Researcher: A loop glutamate on our target, a cupin type-2 domain-containing protein, is modelled with an antibody tyrosine and arginines gathered around it. The target sequence is MAAQVFLKRGCVVASHRHESEQLTYILEGSLEFTLPSGKVRVGEGQVLVIPSNMEHGAMALEDTLDLDIFSPIREGWLTGQDHYLRRER

The starting antibody Fv is VH: QVQLVQSGAEVKKPGASVKVSCKASGYTFRYSVISWVRQAPGQGIEWMGWILDLAGFANYAQKVQGRVTMTTDRSTSTAYMDLRSLRSDDTAVYYCARAAKLGPVVSSLDDDMNVWGQGTTVTVSS VL: DVVMTQSPLSLPVTLGQPASISCRSSQSLLRSSGDDLLNWFQQRPGQSPRRLIYKASNRASGVPDRFSGSGSGTDFTLKISRVEAEDVGFYYCMQNRMLQHTFGGGTKVEIK

Predicted starting complex, target first:
């Protein structure tokens, strides 16, 4: 559904994929995404749409607060198996 | 070329509900953000909320929180605003407005309310 | 909620003369990128609102260059360099810095 995630500067989200469509909205800071098409930077007030099953990873270029929206809900969020996506530092 | 066309005027009794539609045309609707505002007779503009065409993700103004539900239908390129438990002070013209469609890879939500619907008059009379 | 305060509430103007409308926010609208997320809208009598200015100073497409926006942080101004008869109506500021958007109370511009 929707999740607010804090990523400390230099934090790396390992490349992965999932069935859910994802929208990432940067509230504060910036992320560098690694996509099949190359690297792309997403800064404050910008959004990135990740289609179903597209491989993606990310690195926080600075302390970053983002809002992630998934459709349908990712099963890992419901079970807590995605702790690497829920950073508090 | 981009248009938002709203449903027609409504007259309701207190306690009823109203559902206003906003049909988009001239582009691909997927991932659109639709904002809703209202304007009571002789009053200023009041923001009601916005809905993203993804997962039903919405934000509502505090004043209408709990009484409003915003939805989208991708197959018809239409946004809806459902306001329940109507009161006489809900009498207003209701507008939908959209930001530019979110782009392919990286885009911005800053381009808010750049295209407006024609308005829908809702009258709530006892 | 971010409170948006406009002044004046009513602005009688003379055709061909400049006009100025103020908008003040209860919180800074400045984003770390350097953008101020402040918008100006015009509503002519009997019409839907239209956007004049976004990000405090950028004119929207099709807006005449007699309209300009300025300011940063919490204090913003809309100026009309030479008022024309078609400029009669209401003007609203609106912030979209926060997910909860808020409008100012409006300023009525009328020919005196």

What holds them together?

Modeller: Every structure and outcome here is a prediction, with nothing measured. Numbering runs sequentially along each chain; H: and L: mark the antibody's heavy and light chains, and unprefixed residues are the target's. That glutamate, Glu21, forms salt bridges with H:Arg30 and H:Arg74 and a hydrogen bond with H:Tyr31. CDR-H2 covers Leu23 and Ile69, CDR-H3 runs beside the strand containing Val47, and the light chain meets Glu44.

Researcher: With that as the reference, what does H:Arg30Trp + H:Tyr31His + H:Phe57His + H:Val105Ile do?

Modeller: It is predicted to be strongly deleterious. No reliable pose emerges, so the new contacts are unknown. Replacing two of Glu21's partners in CDR-H1 and the hydrophobic ring against Leu67 and Ile69 could all contribute.

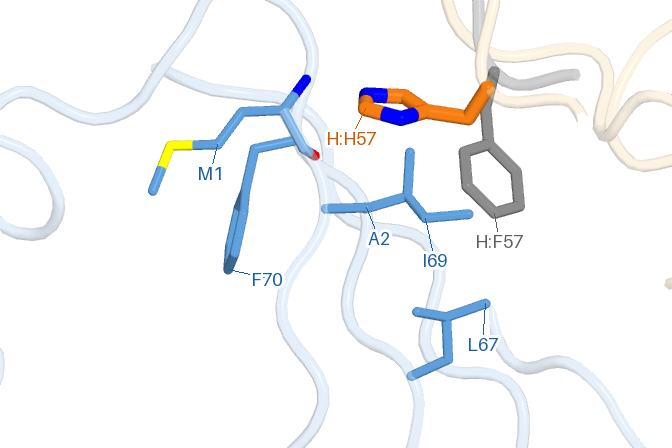
H:Phe57His near Leu67 and Ile69, with the old side chain gray, the new one orange and target residues blue. The close-ups each come from a single predicted structure, whose polar contacts are dashed; some don't hold up in repeat predictions, and the text doesn't count them.

Researcher: And H:Ser108Arg + H:Leu109Asn + L:Arg31Ile + L:Ser33Gly?

Modeller: Predicted binding is weaker, again without a dependable pose. In the reference, H:Ser108 hydrogen-bonds to the Gly45 backbone, H:Leu109 rests against Tyr25 and Val47, and L:Arg31 meets Glu44. Polar asparagine probably suits that hydrophobic patch poorly.

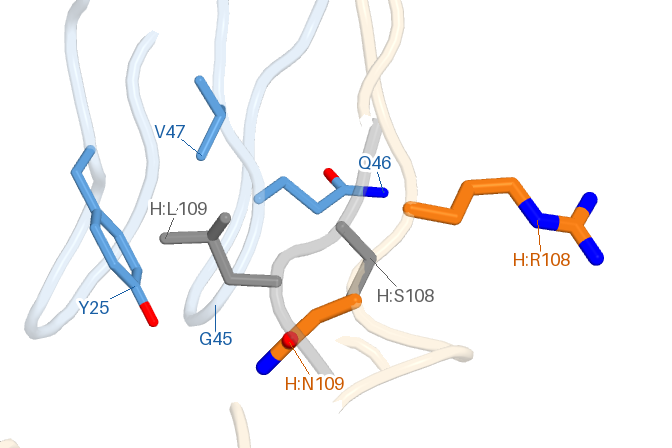
H:Leu109Asn + H:Ser108Arg with Tyr25, Gly45 and Val47.

Researcher: What about H:Leu54Tyr + H:Val105Leu + L:Ser32Arg?

Modeller: Predicted binding is much stronger, making this the reference. The pose shifts, and H:Tyr54 in CDR-H2 adds hydrogen bonds to the backbone of Glu21, Ile69 and Ser71. Where valine only grazed the strand, the longer H:Leu105 reaches Leu48, Pro51 and Met54 and pairs its backbone with Val49. L:Arg32 trades serine's hydrogen bond with Glu44 for a salt bridge with Glu28. Any of these could help.

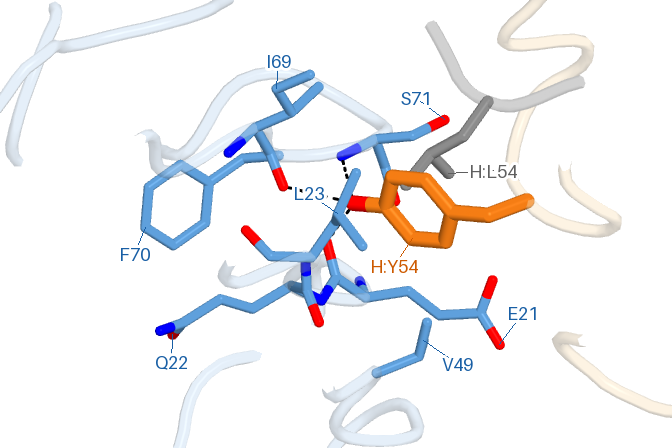
H:Leu54Tyr among Glu21, Leu23, Ile69 and Ser71.

Researcher: How does H:Leu102Val + H:Leu105Tyr + H:Val106Ile + L:Arg31Tyr fare?

Modeller: The prediction is strongly deleterious, and the complex cannot be placed with confidence. Tyrosine may be too bulky for H:Leu105's niche, while replacing L:Arg31 removes the charge behind a salt bridge with Glu44.

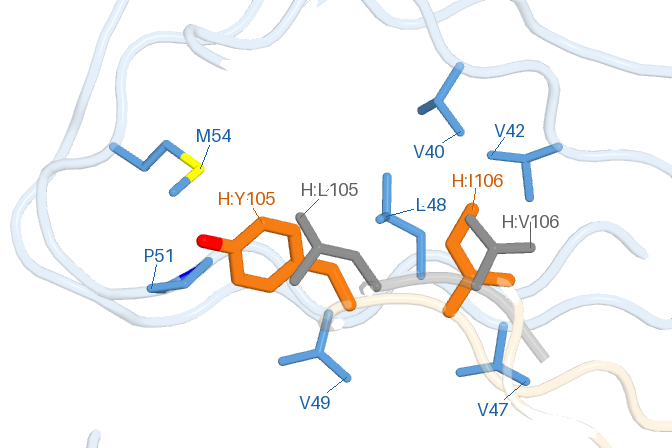
H:Leu105Tyr + H:Val106Ile near Leu48, Val49, Pro51 and Met54.

Researcher: And H:Phe57Tyr + H:Leu105Phe + H:Leu109Pro?

Modeller: Much weaker binding is predicted. In a shifted pose, H:Tyr57 still touches Ile69, but both substituted CDR-H3 residues lose steady contact, including their backbone bonds to Val49 and Gly45. Proline has no amide hydrogen to donate, which may help undo the pairing.

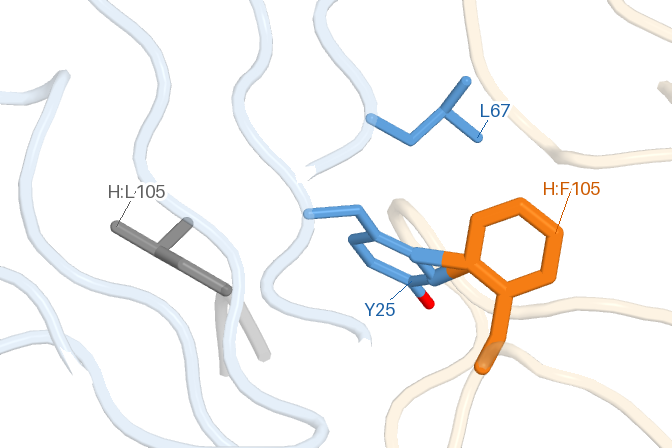
H:Leu105Phe with Tyr25 and Leu67, the old binder superimposed on the new pose.

Researcher: What happens with H:Phe57Val + H:Ser107Ile + L:Ser33Arg?

Modeller: This candidate is predicted to be deleterious. H:Ile107 keeps serine's backbone bond to Val47 and adds side-chain contact, and L:Arg33 gains a salt bridge with Glu62. However, the small H:Val57 loses Leu23 and Ile69, and CDR-H3 releases Leu48. Those losses may outweigh the gains.

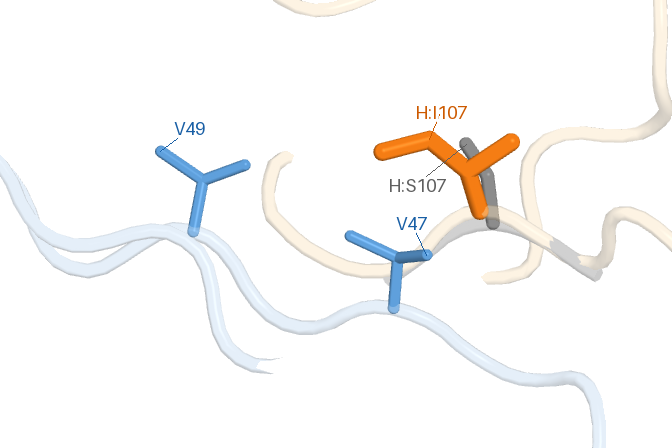
H:Ser107Ile beside Val47 and Val49.

Researcher: Take H:Tyr31Ile + H:Leu105Ile + H:Ser108Asn.

Modeller: Predicted binding is far weaker. H:Ile31 touches Leu23 and Val49 but cannot keep tyrosine's hydrogen bond to Glu21. H:Ile105 only skims the strand, without the Val49 backbone bond, so branching close to the backbone may fit badly here. Position H:108 remains peripheral.

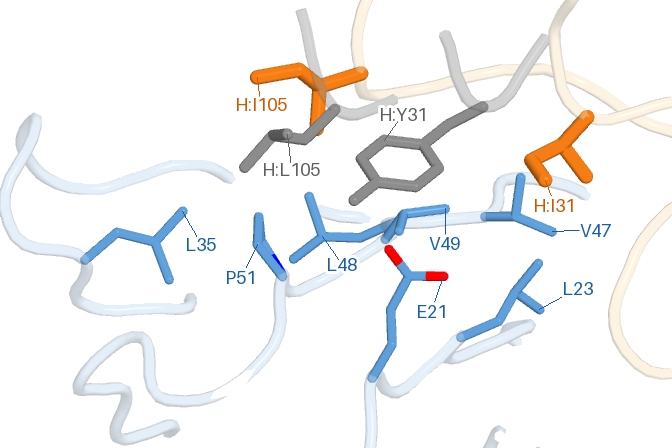
H:Leu105Ile + H:Tyr31Ile with Glu21, Leu23, Val49 and Pro51.

Researcher: What of H:Tyr54Leu + H:Ser107Ile + L:Ser33Asn + L:Asp36Asn?

Modeller: It is predicted to be beneficial and becomes the reference. H:Leu54 gives up tyrosine's hydrogen bonds but still touches Glu21 and Leu23. As the pose shifts, H:Ile107 and H:Leu105 add hydrophobic contact with Val47 and Val49, and L:Arg31 bonds to the Glu44 backbone. Neither asparagine makes firm contact, though removing aspartate's charge might suit this acidic surface.

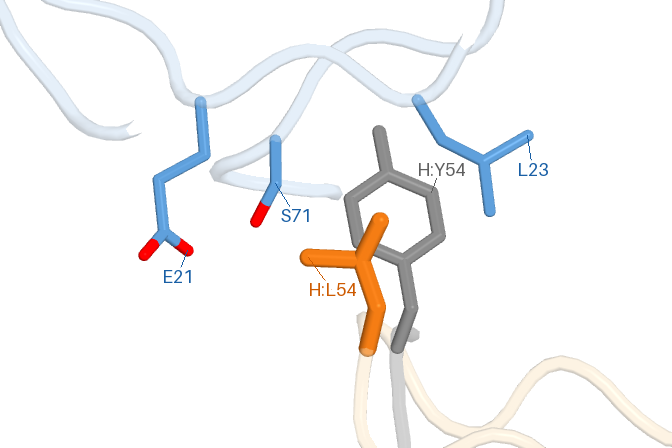
H:Tyr54Leu near Glu21, Leu23 and Ser71, the old binder superimposed on the new pose.

Researcher: And H:Ala55Phe + H:Ser108Phe + L:Arg32His?

Modeller: Weaker binding is predicted. Both rings add contact where there was little: H:Phe55 around Glu21 and Ile69, H:Phe108 at Gln46. But the largely neutral L:His32 touches Glu28 without a salt bridge, and H:Leu105 loses its packing against Val49. The extra bulk apparently does not compensate.

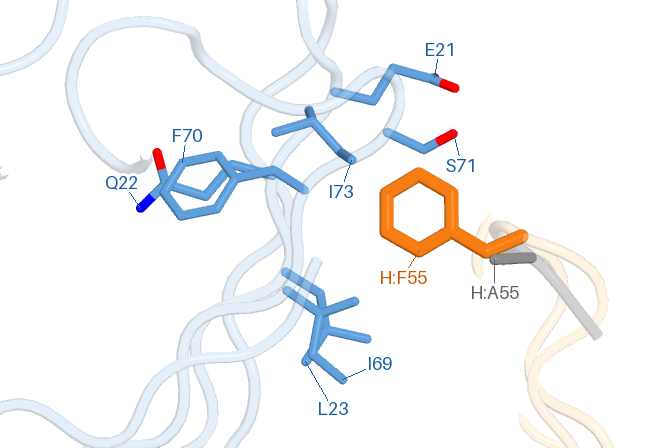
H:Ala55Phe among Glu21, Ile69, Phe70 and Ser71.

Researcher: How about H:Ala55Val + H:Leu105Val + H:Ile107Gly + L:Arg32Ser?

Modeller: A strongly deleterious effect is predicted. H:Val55 gains Ser71, but H:Val105 loses Val49, Pro51 and Met54, and H:Gly107 retains only the backbone bond to Val47. L:Ser32 exchanges the Glu28 salt bridge for a hydrogen bond with Glu44. H:Leu109 also lets go of Gly45, suggesting a generally looser CDR-H3.

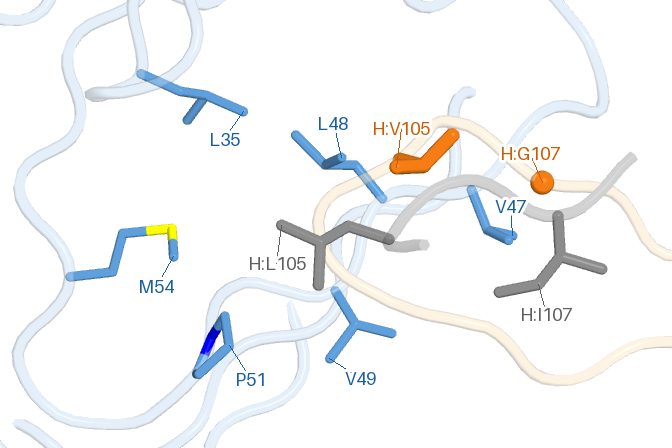
H:Leu105Val + H:Ile107Gly with Val47, Val49, Pro51 and Met54.

Researcher: What does H:Leu52Tyr + H:Phe57Tyr + H:Val106Ile give?

Modeller: Far weaker predicted binding. The pose moves, H:Tyr52 extends from Leu23 to Val47 and Ile69, and H:Tyr57 adds Ala2 and Leu67; position H:106 stays marginal. These contacts do not explain the decline, although hydroxyl groups may be costly to bury on such a hydrophobic face.

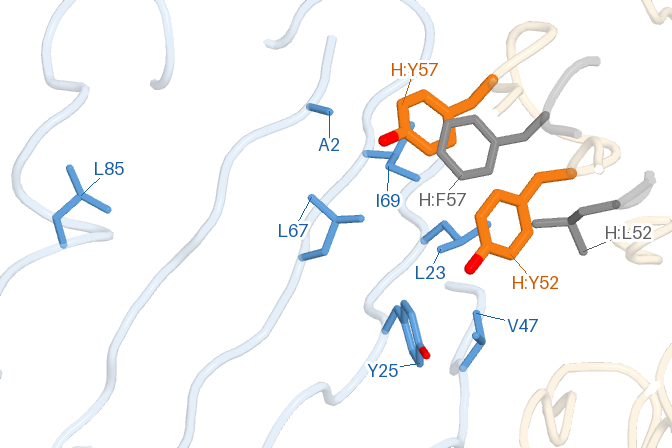
H:Phe57Tyr + H:Leu52Tyr near Leu23, Val47, Leu67 and Ile69.

Researcher: And H:Ala55Pro + H:Leu105Ala + H:Ile107Ser + L:Leu99Asp?

Modeller: This set is predicted to be strongly deleterious. H:Pro55 hardly engages, H:Ala105 loses leucine's hydrophobic contacts, and H:Ser107 keeps just the Val47 backbone bond. Val49 pairs with H:Gly103 instead, suggesting that the loop has slipped. In CDR-L3, L:Asp99 loses Tyr84 and brings negative charge near Glu88.

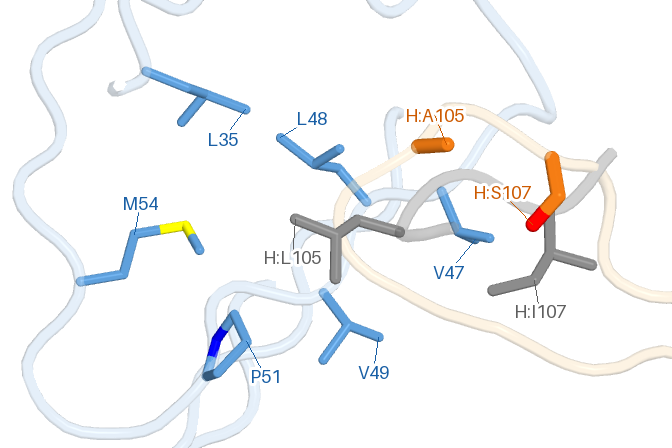
H:Leu105Ala + H:Ile107Ser with Val47, Val49, Pro51 and Met54.

Researcher: What about H:Tyr31Lys + H:Ile107Thr + H:Leu109Val + L:Leu99Ile?

Modeller: Predicted binding is much weaker, and the pose is unresolved. Lysine could complement Glu21 but lacks the ring that lay against Val49. The smaller threonine and valine may also cover Val47 and Tyr25 less well.

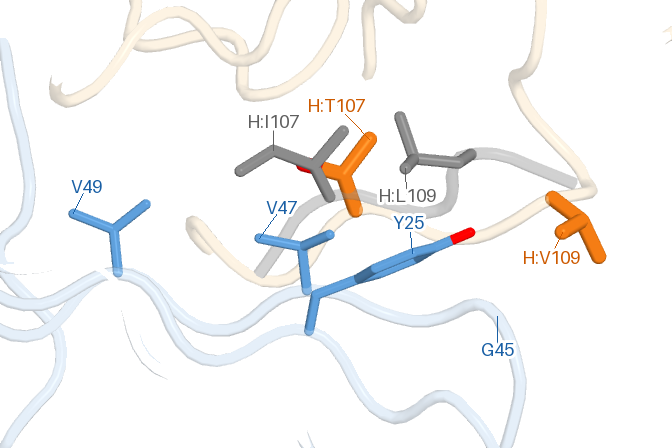
H:Ile107Thr + H:Leu109Val beside Tyr25, Gly45 and Val47.

Researcher: Consider H:Tyr31Phe + H:Phe57Tyr + H:Ser108Asn + L:Arg31Tyr.

Modeller: The predicted effect is strongly deleterious, with no trustworthy arrangement to inspect. Phenylalanine lacks a hydroxyl for Glu21, and the positive charge beside Glu44 is gone. Either could matter, as could the hydroxyl added near Ile69.

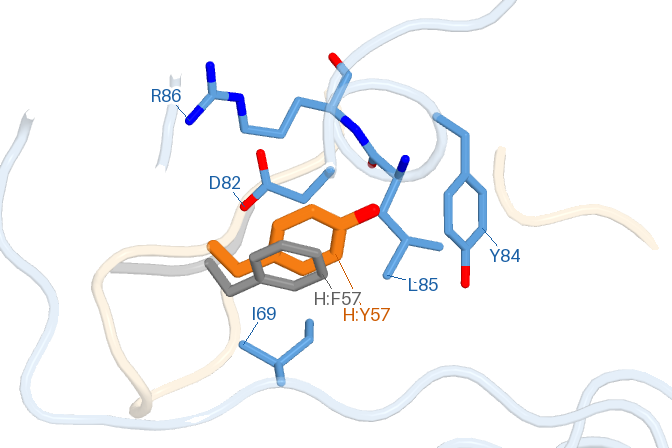
H:Phe57Tyr with Ile69, Tyr84 and Leu85, the variant superimposed on the earlier design's pose.

Researcher: And H:Arg30Asn + H:Tyr31Phe + H:Leu105Ile + L:Arg31Gln?

Modeller: Binding is predicted to be far weaker, and no convincing pose forms. The mutations remove two of Glu21's polar partners, the charge facing Glu44 and the leucine against Pro51 and Met54. Their effects cannot be separated.

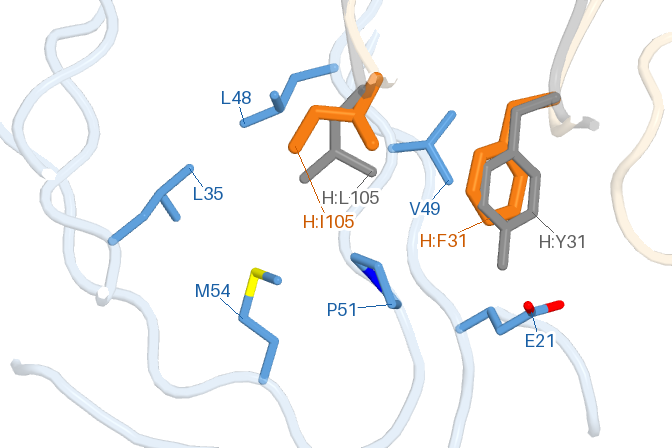
H:Leu105Ile + H:Tyr31Phe near Glu21, Val49, Pro51 and Met54.

Researcher: How does H:Leu54Tyr + H:Met113Leu + L:Asn96Thr fare?

Modeller: Predicted binding is stronger, so it becomes the reference. In a shifted pose, H:Tyr54 keeps leucine's contact with Glu21, leaves Leu23, reaches Gln22, Val49 and Pro51, and hydrogen-bonds to the Ile50 backbone. The other two positions have no steady target contact before or after, but might shape their loops. Since swapping position H:54 in either direction accompanies gains, its best residue may depend on context.

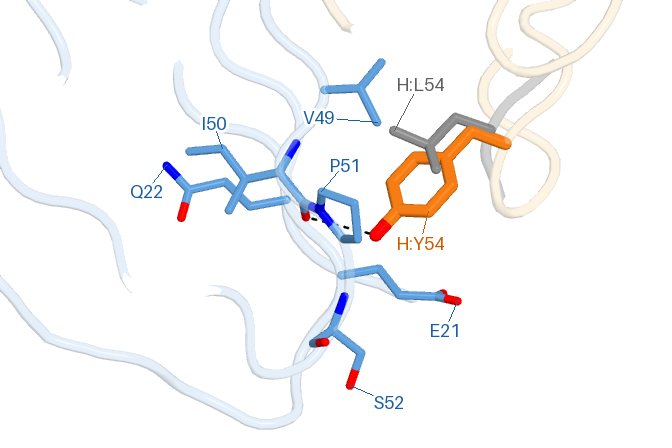
H:Leu54Tyr with Glu21, Val49, Ile50 and Pro51, the old binder superimposed on the new pose.

Researcher: Which design is best overall?

Modeller: That one, with a confidently modelled interface and much stronger predicted binding than the start. It carries H:Leu54Tyr + H:Val105Leu + H:Ser107Ile + H:Met113Leu + L:Ser32Arg + L:Ser33Asn + L:Asp36Asn + L:Asn96Thr. Its sequence is VH: QVQLVQSGAEVKKPGASVKVSCKASGYTFRYSVISWVRQAPGQGIEWMGWILDYAGFANYAQKVQGRVTMTTDRSTSTAYMDLRSLRSDDTAVYYCARAAKLGPLVISLDDDLNVWGQGTTVTVSS VL: DVVMTQSPLSLPVTLGQPASISCRSSQSLLRRNGDNLLNWFQQRPGQSPRRLIYKASNRASGVPDRFSGSGSGTDFTLKISRVEAEDVGFYYCMQTRMLQHTFGGGTKVEIK

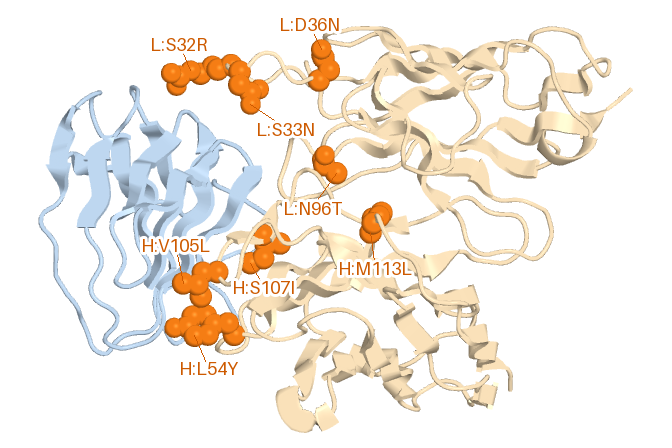
The whole final complex, with the target pale blue, the binder pale orange and side chains differing from the start as orange spheres.

Researcher: What does this target want from a binder?

Modeller: No mutation is isolated, but the predictions favor a CDR-H3 whose backbone pairs with Val49, Val47 and Gly45 through H:105, H:107 and H:109. They favor leucine at H:105 against Pro51 and Met54, and at H:109 against Tyr25 and Val47; H:107 accommodates isoleucine.

Near Glu21 and Val49, they favor tyrosine at H:31 and tyrosine or leucine at H:54, with H:Leu52 and H:Phe57 covering the Leu23 and Ile69 patch. Arginines at L:31 and L:32 complement the acidic Glu44, Glu28 and Glu62.

The predictions argue against smaller, beta-branched or aromatic replacements at H:105, proline or asparagine at H:109, tyrosine at H:52 or H:57, and giving up those light-chain positive charges.